Nanobody variants against a Bacteroides DUF6088 family protein

The target, a DUF6088 family protein from Bacteroides: MGANSSYKAMYDIVEHAKEGTIFIPDDFTTCGTPDAVRSGLSRLCRNGKLCRFAKGIYYIPTYDKWDGTQREPSLDAIALKIAQRDNARVIPTGAYALNKLGLSTQSGGKE

The starting nanobody and first baseline, numbered sequentially along the chain: QVQLVESGGGLVQPGRSLRLSCAASGYTISTRSMAWYRQAPGKQRELVASIDSDGNTGYADSVKGRFTISRDNGKNTVYLQMNSLKPEDTAVYYCNVRLRDYWGQGTQVTVSS

In silico complex, binder last:
Amino acid sequence: MGANSSYKAMYDIVEHAKEGTIFIPDDFTTCGTPDAVRSGLSRLCRNGKLCRFAKGIYYIPTYDKWDGTQREPSLDAIALKIAQRDNARVIPTGAYALNKLGLSTQSGGKE
Amino acid sequence: QVQLVESGGGLVQPGRSLRLSCAASGYTISTRSMAWYRQAPGKQRELVASIDSDGNTGYADSVKGRFTISRDNGKNTVYLQMNSLKPEDTAVYYCNVRLRDYWGQGTQVTVSS
């Protein structure tokens, strides 16, 4: 379970993701510790597998069909990605999970 | 290692058709844009056709309506169907994975009467 295995897991995720995909560190929590993920993202960028838009925001570029130039994701797409992350942190995944004698209660915040 | 192998080139008369293939190994192309370029002697390499991972295509004006790019992700292969060939289409044709600097060795297409 070293940094190299975290990198390989992250690499596999990136190579299987479609062009245009936006990544943030939260997308790689299953690959390793926060430090391993930060190092892996840096290495992916150095090796040309990802582009960095801003601190903590990475993407796989797309290409303009007419002139072949590399394109960044739109600001709207980036904003949506960040909003989805923030909603997941604020609105917990509803787990229908209270072990009670037939009782379901889940405070899990919503909103 | 990543390898792209173009095939299907040859010598044909004007007005005829050829179908080029680009078989990839060592790299799965299904999530990436692919392109065909061509280079005639003494000219710069130019983009001919592109296809993105969703199947959307783009073409140089000089080949629109005559050339069709397609992909078969199950065979890890990209194709260029070239109809109504003209002498101006004479070139070495290369395929490329857009995000990476992966190129094939090229296949010669010669259109001559």
């Amino acid at each position: 379970m070293g940094a190299n295995s975290s990198y390989k897991a992250m690499y596999d995720i990136v190579e299987h993701a479609k062009e245009g995909t936006i990544f943030i560190p939260d997308d790689f929590t299953t690959c390793g510790t926060p430090d391993a993920v930060r190092s892996g993202l840096s290495r992916l960028c150095r090796n040309g597998k990802l582009c960095r838009f801003a601190k903590g925001i990475y993407y796989i570029p797309t290409y303009d069909k007419w002139d072949g130039t590399q394109r960044e994701p739109s600001l709207d797409a980036i904003a949506l990605k960040i909003a989805q992350r923030d909603n997941a942190r604020v609105i917990p995944t509803g787990a229908y999970a209270l072990n009670k004698l037939g009782l379901s209660t889940q405070s899990g915040g919503k909103e | 290692q990543v390898q792209l192998v173009e095939s299907g080139g040859g010598l044909v008369q004007p007005g005829r058709s050829l179908r080029l293939s680009c078989a990839a190994s060592g790299y799965t192309i299904s999530t990436r844009s692919m392109a065909w370029y061509r280079q005639a002697p003494g000219k710069q390499r130019e983009l001919v056709a592109s296809i993105d991972s969703d199947g959307n295509t783009g073409y140089a004006d000089s080949v629109k309506g005559r050339f069709t790019i397609s992909r078969d992700n199950g065979k890890n292969t990209v194709y260029l169907q070239m109809n109504s060939l003209k002498p101006e289409d004479t070139a070495v044709y290369y395929c490329n994975v857009r995000l990476r600097d992966y190129w094939g060795q090229g296949t010669q297409v010669t259109v001559s009467s």

All structures and binding effects here are computed predictions, untested by experiment.

Q: The binder's Tyr27, in CDR1, hydrogen-bonds to the target's Glu15, and its Ser53, in CDR2, to the target's Glu19. What are Tyr27Phe and Ser53Thr together likely to do to binding?

A: Likely diminish it. No reliable pose emerges. Phenylalanine lacks the bonding hydroxyl and threonine adds a methyl group, but their effects cannot be separated.

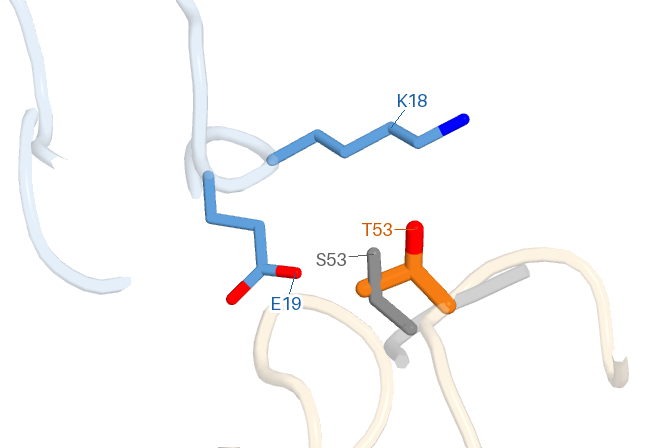
Ser53Thr near target Lys18 and Glu19, with the old side chain gray, the new one orange and target residues blue. Only one of the repeated predictions is pictured each time, with dashes for its possible hydrogen bonds; the text follows the consensus of the predictions, so the two can differ.

Q: The binder's Ser33, in CDR1, hydrogen-bonds to target Glu19, while Leu99, in CDR3, rests against target Pro61 and Tyr63. Does Ser33His with Leu99Arg give tighter, looser or the same binding?

A: Much looser, by prediction, with no dependable pose. Histidine may crowd Glu19, or arginine's charge may suit a nonpolar patch poorly.

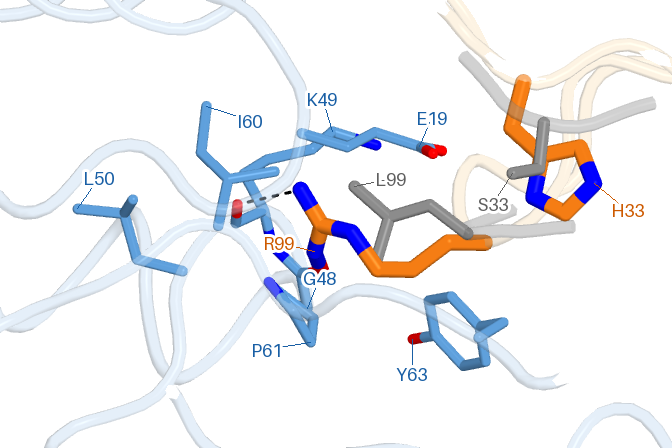
Leu99Arg and Ser33His, with target Glu19, Lys49, Ile60, Pro61 and Tyr63.

Q: Thr31, in CDR1, hydrogen-bonds to the backbone of target Glu15, touches Ala17 and Lys18, and pairs backbones with Glu19. With Thr31Val, would the nanobody become a poorer binder?

A: No, it is predicted to be about as good, and the baseline stays. Valine loses the Glu15 bond, keeps the rest and adds target His16, so packing may make up for the missing hydroxyl.

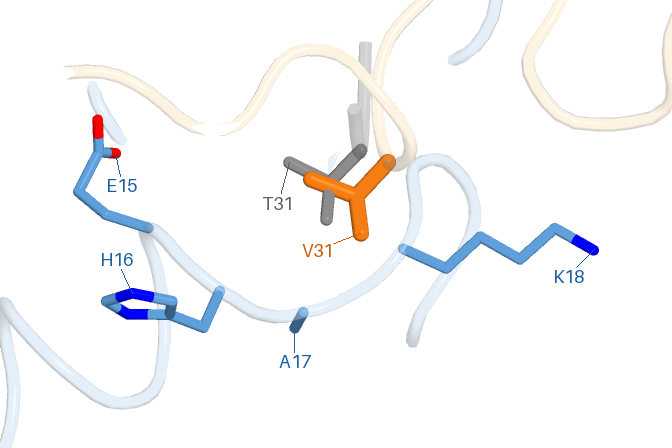
Thr31Val beside target Glu15, His16, Ala17 and Lys18.

Q: Ser53 bonds to target Glu19 through both backbone and side chain. Would Ser53Asn disrupt binding?

A: Yes, predicted binding weakens and the pose is uncertain. Asparagine can also donate hydrogen bonds, so the site probably depends on serine's small size and geometry.

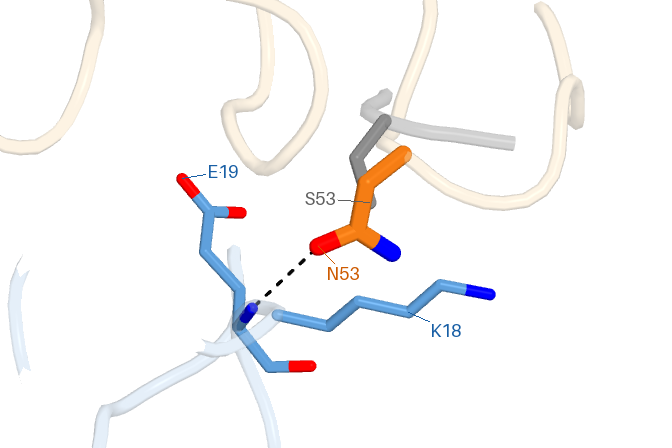
Ser53Asn near target Lys18 and Glu19.

Q: Arg32, in CDR1, forms a salt bridge with target Glu15, bonds to the Val14 and Ala17 backbones, and lies against Ile60. Does the Arg32Gly variant retain, exceed or fall short of the baseline's binding?

A: It is predicted to fall far short, with no credible pose. Glycine has no side chain for these contacts and may also loosen the loop.

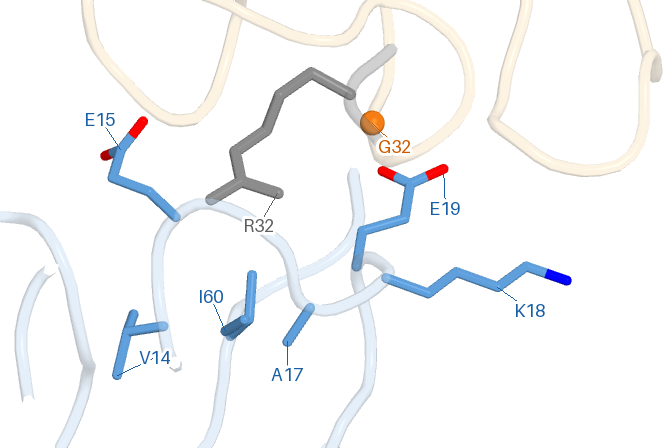
Arg32Gly, with target Val14, Glu15, Ala17 and Ile60.

Q: Ser33 holds target Glu19 through its hydroxyl and backbone. What is Ser33Lys likely to do to binding?

A: Likely diminish it greatly. The complex cannot be modeled with confidence. Although lysine complements glutamate's charge, it is probably too long to replace a close hydroxyl bond.

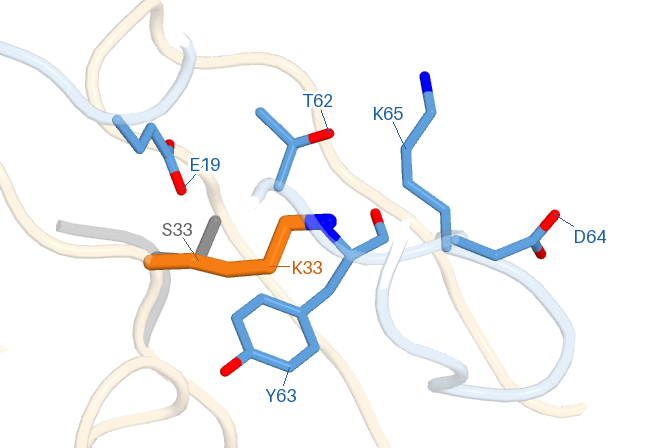
Ser33Lys laid onto the baseline's pose, with target Glu19, Tyr63, Asp64 and Lys65.

Q: Asp54, in CDR2, makes a salt bridge with target Lys18. Give a verdict on Asp54Gln: tighter, looser or the same binding?

A: Far looser in the prediction, without a trustworthy pose. Glutamine is polar but neutral, which suggests that the negative charge matters.

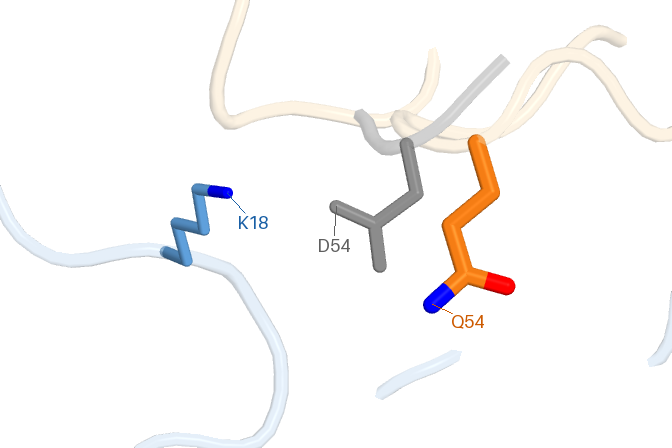
Asp54Gln beside target Lys18.

Q: Thr31 lies along the target from Glu15 to Glu19, and Leu99 touches target Pro61 and Tyr63. Suppose Thr31Tyr and Leu99Phe were present. Would this be a poorer binder?

A: No, a far better one by prediction, and it becomes the baseline. Tyr31 trades the Glu15 bond for packing on target His16, as valine did. Phe99 keeps leucine's partners, adds target Lys49, Leu50, Cys51 and Ile60, and bonds to Tyr63 through its backbone. The binder's Arg100 also gains a bond to the Lys49 backbone. The phenyl ring seems to fill a largely nonpolar patch, though this variant cannot divide the credit between the mutations.

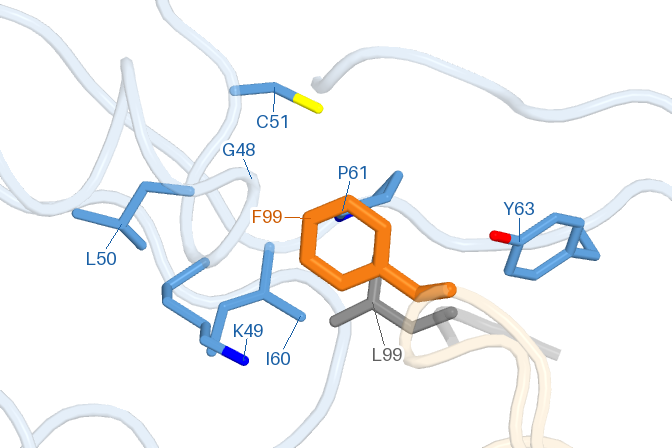
Leu99Phe among target Lys49, Leu50, Cys51, Ile60, Pro61 and Tyr63.

Q: In the new baseline, Asp54 still pairs with target Lys18. Would Asp54Ile disrupt binding?

A: Yes, severely, according to the prediction, and no pose is convincing. A branched hydrocarbon offers nothing to lysine's charged tip, the likely cause.

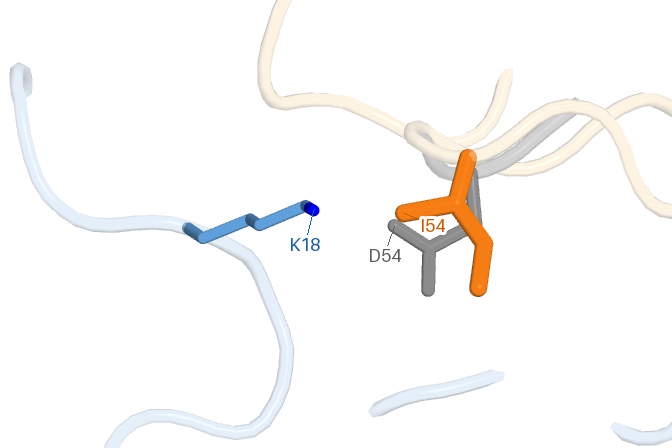
Asp54Ile laid onto the baseline's pose, beside target Lys18.

Q: Tyr31 covers target His16, Ala17 and Lys18, while Gly58, in CDR2, only grazes target Lys65. Does Tyr31Phe with Gly58Glu retain, exceed or fall short of the baseline's binding?

A: It is expected to fall far short, and its pose is unreliable. Tyr31's hydroxyl has no modeled bond to the target, so the contacts do not explain the loss. Replacing the small, flexible glycine could be responsible, but neither mutation is tested alone.

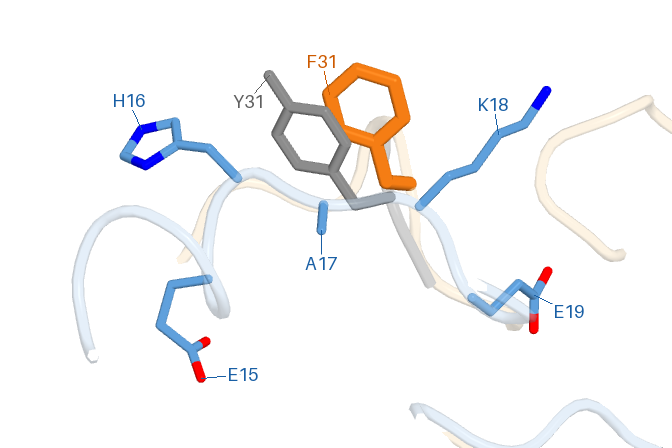
Tyr31Phe laid onto the baseline's pose, with target His16, Ala17, Lys18 and Glu19.

Q: Phe99 spans the target patch from Lys49 and Leu50 to Pro61 and Tyr63. What is Phe99Ser likely to do to binding?

A: Likely diminish it. Serine keeps Pro61, Tyr63 and the backbone bond but loses Lys49, Leu50, Cys51 and Ile60. This single mutation suggests that the ring's reach contributes.

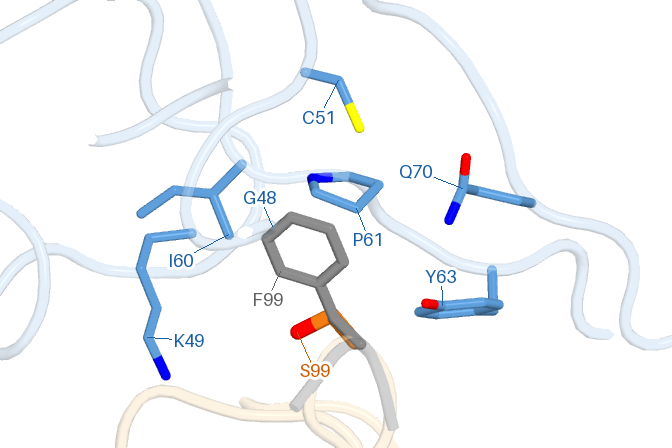
Phe99Ser, with target Lys49, Cys51, Ile60, Pro61 and Tyr63.

Q: Tyr27 hydrogen-bonds to target Glu15, and the binder's Ser50, in CDR2, just brushes target Lys65. Is binding tighter, looser or the same with Tyr27Ala and Ser50Gly?

A: Much looser, as computed, with no well-defined pose. Losing the tyrosine is a plausible cause, but glycine could also unsettle the nanobody's own structure.

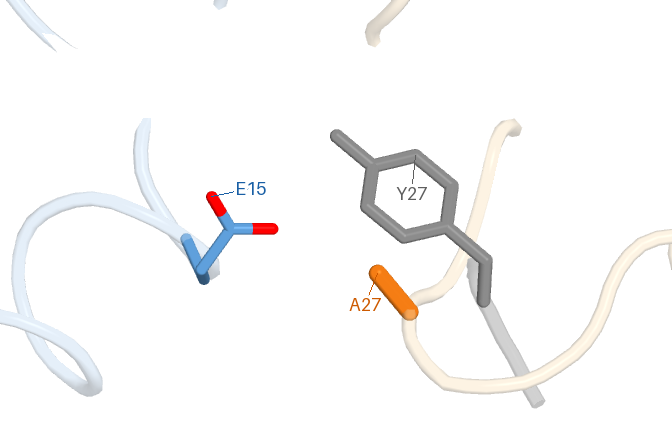
Tyr27Ala beside target Glu15.

Q: Arg100, in CDR3, forms a salt bridge with target Glu15 and bonds to the backbone of target Lys49, close to that lysine's positive charge. Would Arg100Glu make this a poorer binder?

A: No, a better one by prediction, and it becomes the baseline. Glu100 itself hardly contacts Lys49. However, the binder's Tyr102 now hydrogen-bonds to that lysine, Phe99 extends to target Gly48, and Tyr27 packs on Glu15 instead of bonding to it. Relief of charge repulsion and this rearrangement may outweigh the lost salt bridge.

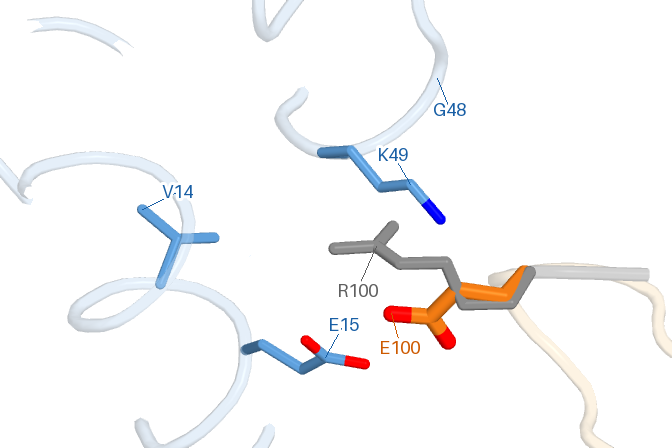
Arg100Glu near target Glu15, Gly48 and Lys49.

Q: Tyr31 lies over target His16 to Lys18, and Phe99 reaches from target Gly48 to Tyr63. Would Tyr31Thr and Phe99Leu, which restore the starting residues, disrupt binding?

A: Yes, predicted binding drops sharply. Thr31 loses His16, Leu99 touches only Pro61, and Tyr102's bond to Lys49 disappears. A new bond from Arg32 to the Glu15 backbone does not appear to compensate. The aromatic pair seems to remain important alongside Glu100.

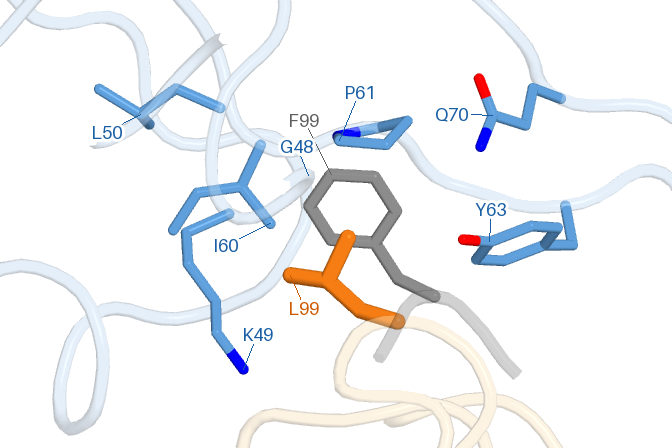
Phe99Leu, with target Gly48, Lys49, Leu50, Ile60, Pro61 and Tyr63.

Q: Tyr27 now rests against target Glu15. Does Tyr27His retain, exceed or fall short of the baseline's binding?

A: It falls far short in the prediction, leaving the pose in doubt. The smaller, more polar ring may pack less well or change the shape of CDR1, though the modest contact alone hardly explains so large a loss.

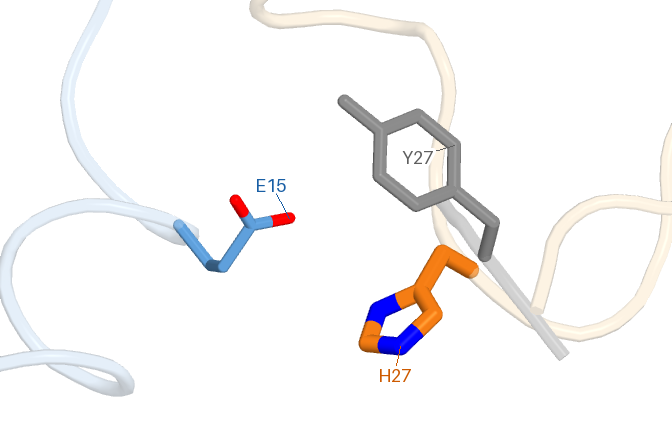
Tyr27His beside target Glu15.

Q: Asp54 keeps its salt bridge to target Lys18. What is Asp54Lys likely to do to binding?

A: Likely diminish it greatly, with no reliable pose. Lysine would repel Lys18, but neutral replacements also fare badly, so losing the carboxylate is probably enough.

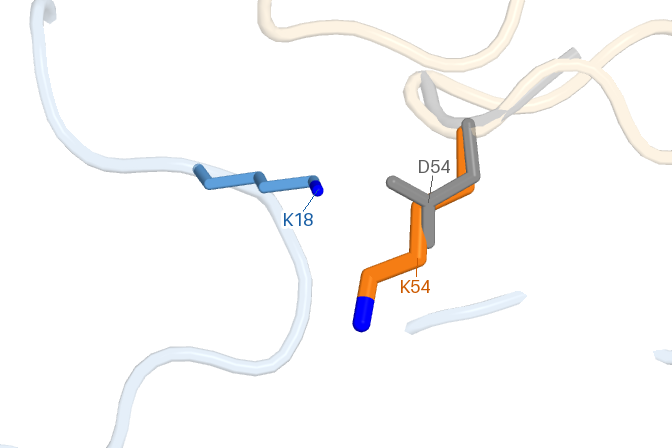
Asp54Lys laid onto the baseline's pose, beside target Lys18.

Q: Phe99 contacts target Gly48 through Cys51, along with Ile60, Pro61 and Tyr63. Give a verdict on Phe99Val: tighter, looser or the same binding?

A: Far looser, by prediction. Valine reaches only Pro61. The binder's Arg32 loses target Ile60 and its Arg98 loses packing on target Tyr63, although its Leu47 gains target Trp66. Being nonpolar seems insufficient without the ring's breadth.

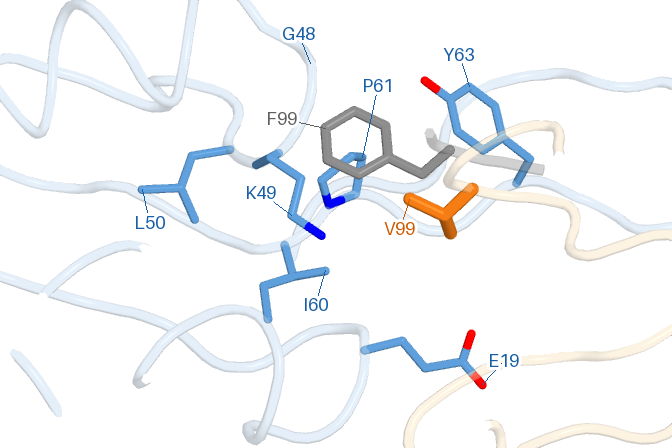
Phe99Val, with target Gly48, Lys49, Leu50, Ile60, Pro61 and Tyr63.

The best design carries Thr31Tyr, Leu99Phe and Arg100Glu. It is predicted to bind far better than the start, with a moderately confident interface.

Its sequence: QVQLVESGGGLVQPGRSLRLSCAASGYTISYRSMAWYRQAPGKQRELVASIDSDGNTGYADSVKGRFTISRDNGKNTVYLQMNSLKPEDTAVYYCNVRFEDYWGQGTQVTVSS

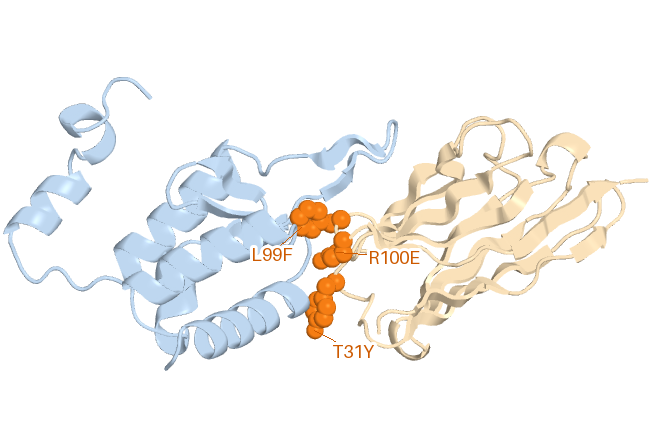
The final complex, with the target pale blue, the binder pale orange and the side chains that differ from the start as orange spheres.

Against this target, the predictions favor a broad aromatic side chain at binder position 99, covering the target's Gly48 to Cys51, Ile60, Pro61 and Tyr63. Serine and valine both do worse there. Tyrosine at 31 accompanies it, packing on target His16 to Lys18, though its own contribution is never isolated. At 100, glutamate is preferred to arginine beside target Lys49, which then bonds to the binder's Tyr102.

The predictions also favor keeping the small serines at 33 and 53 for target Glu19, the negative Asp54 for target Lys18, Arg32 for the target's Val14 and Ala17 backbones, and Tyr27 against target Glu15. They argue against enlarging either serine, removing the charge at 54, shrinking residues 27, 32 or 99, and placing a positive charge at 100.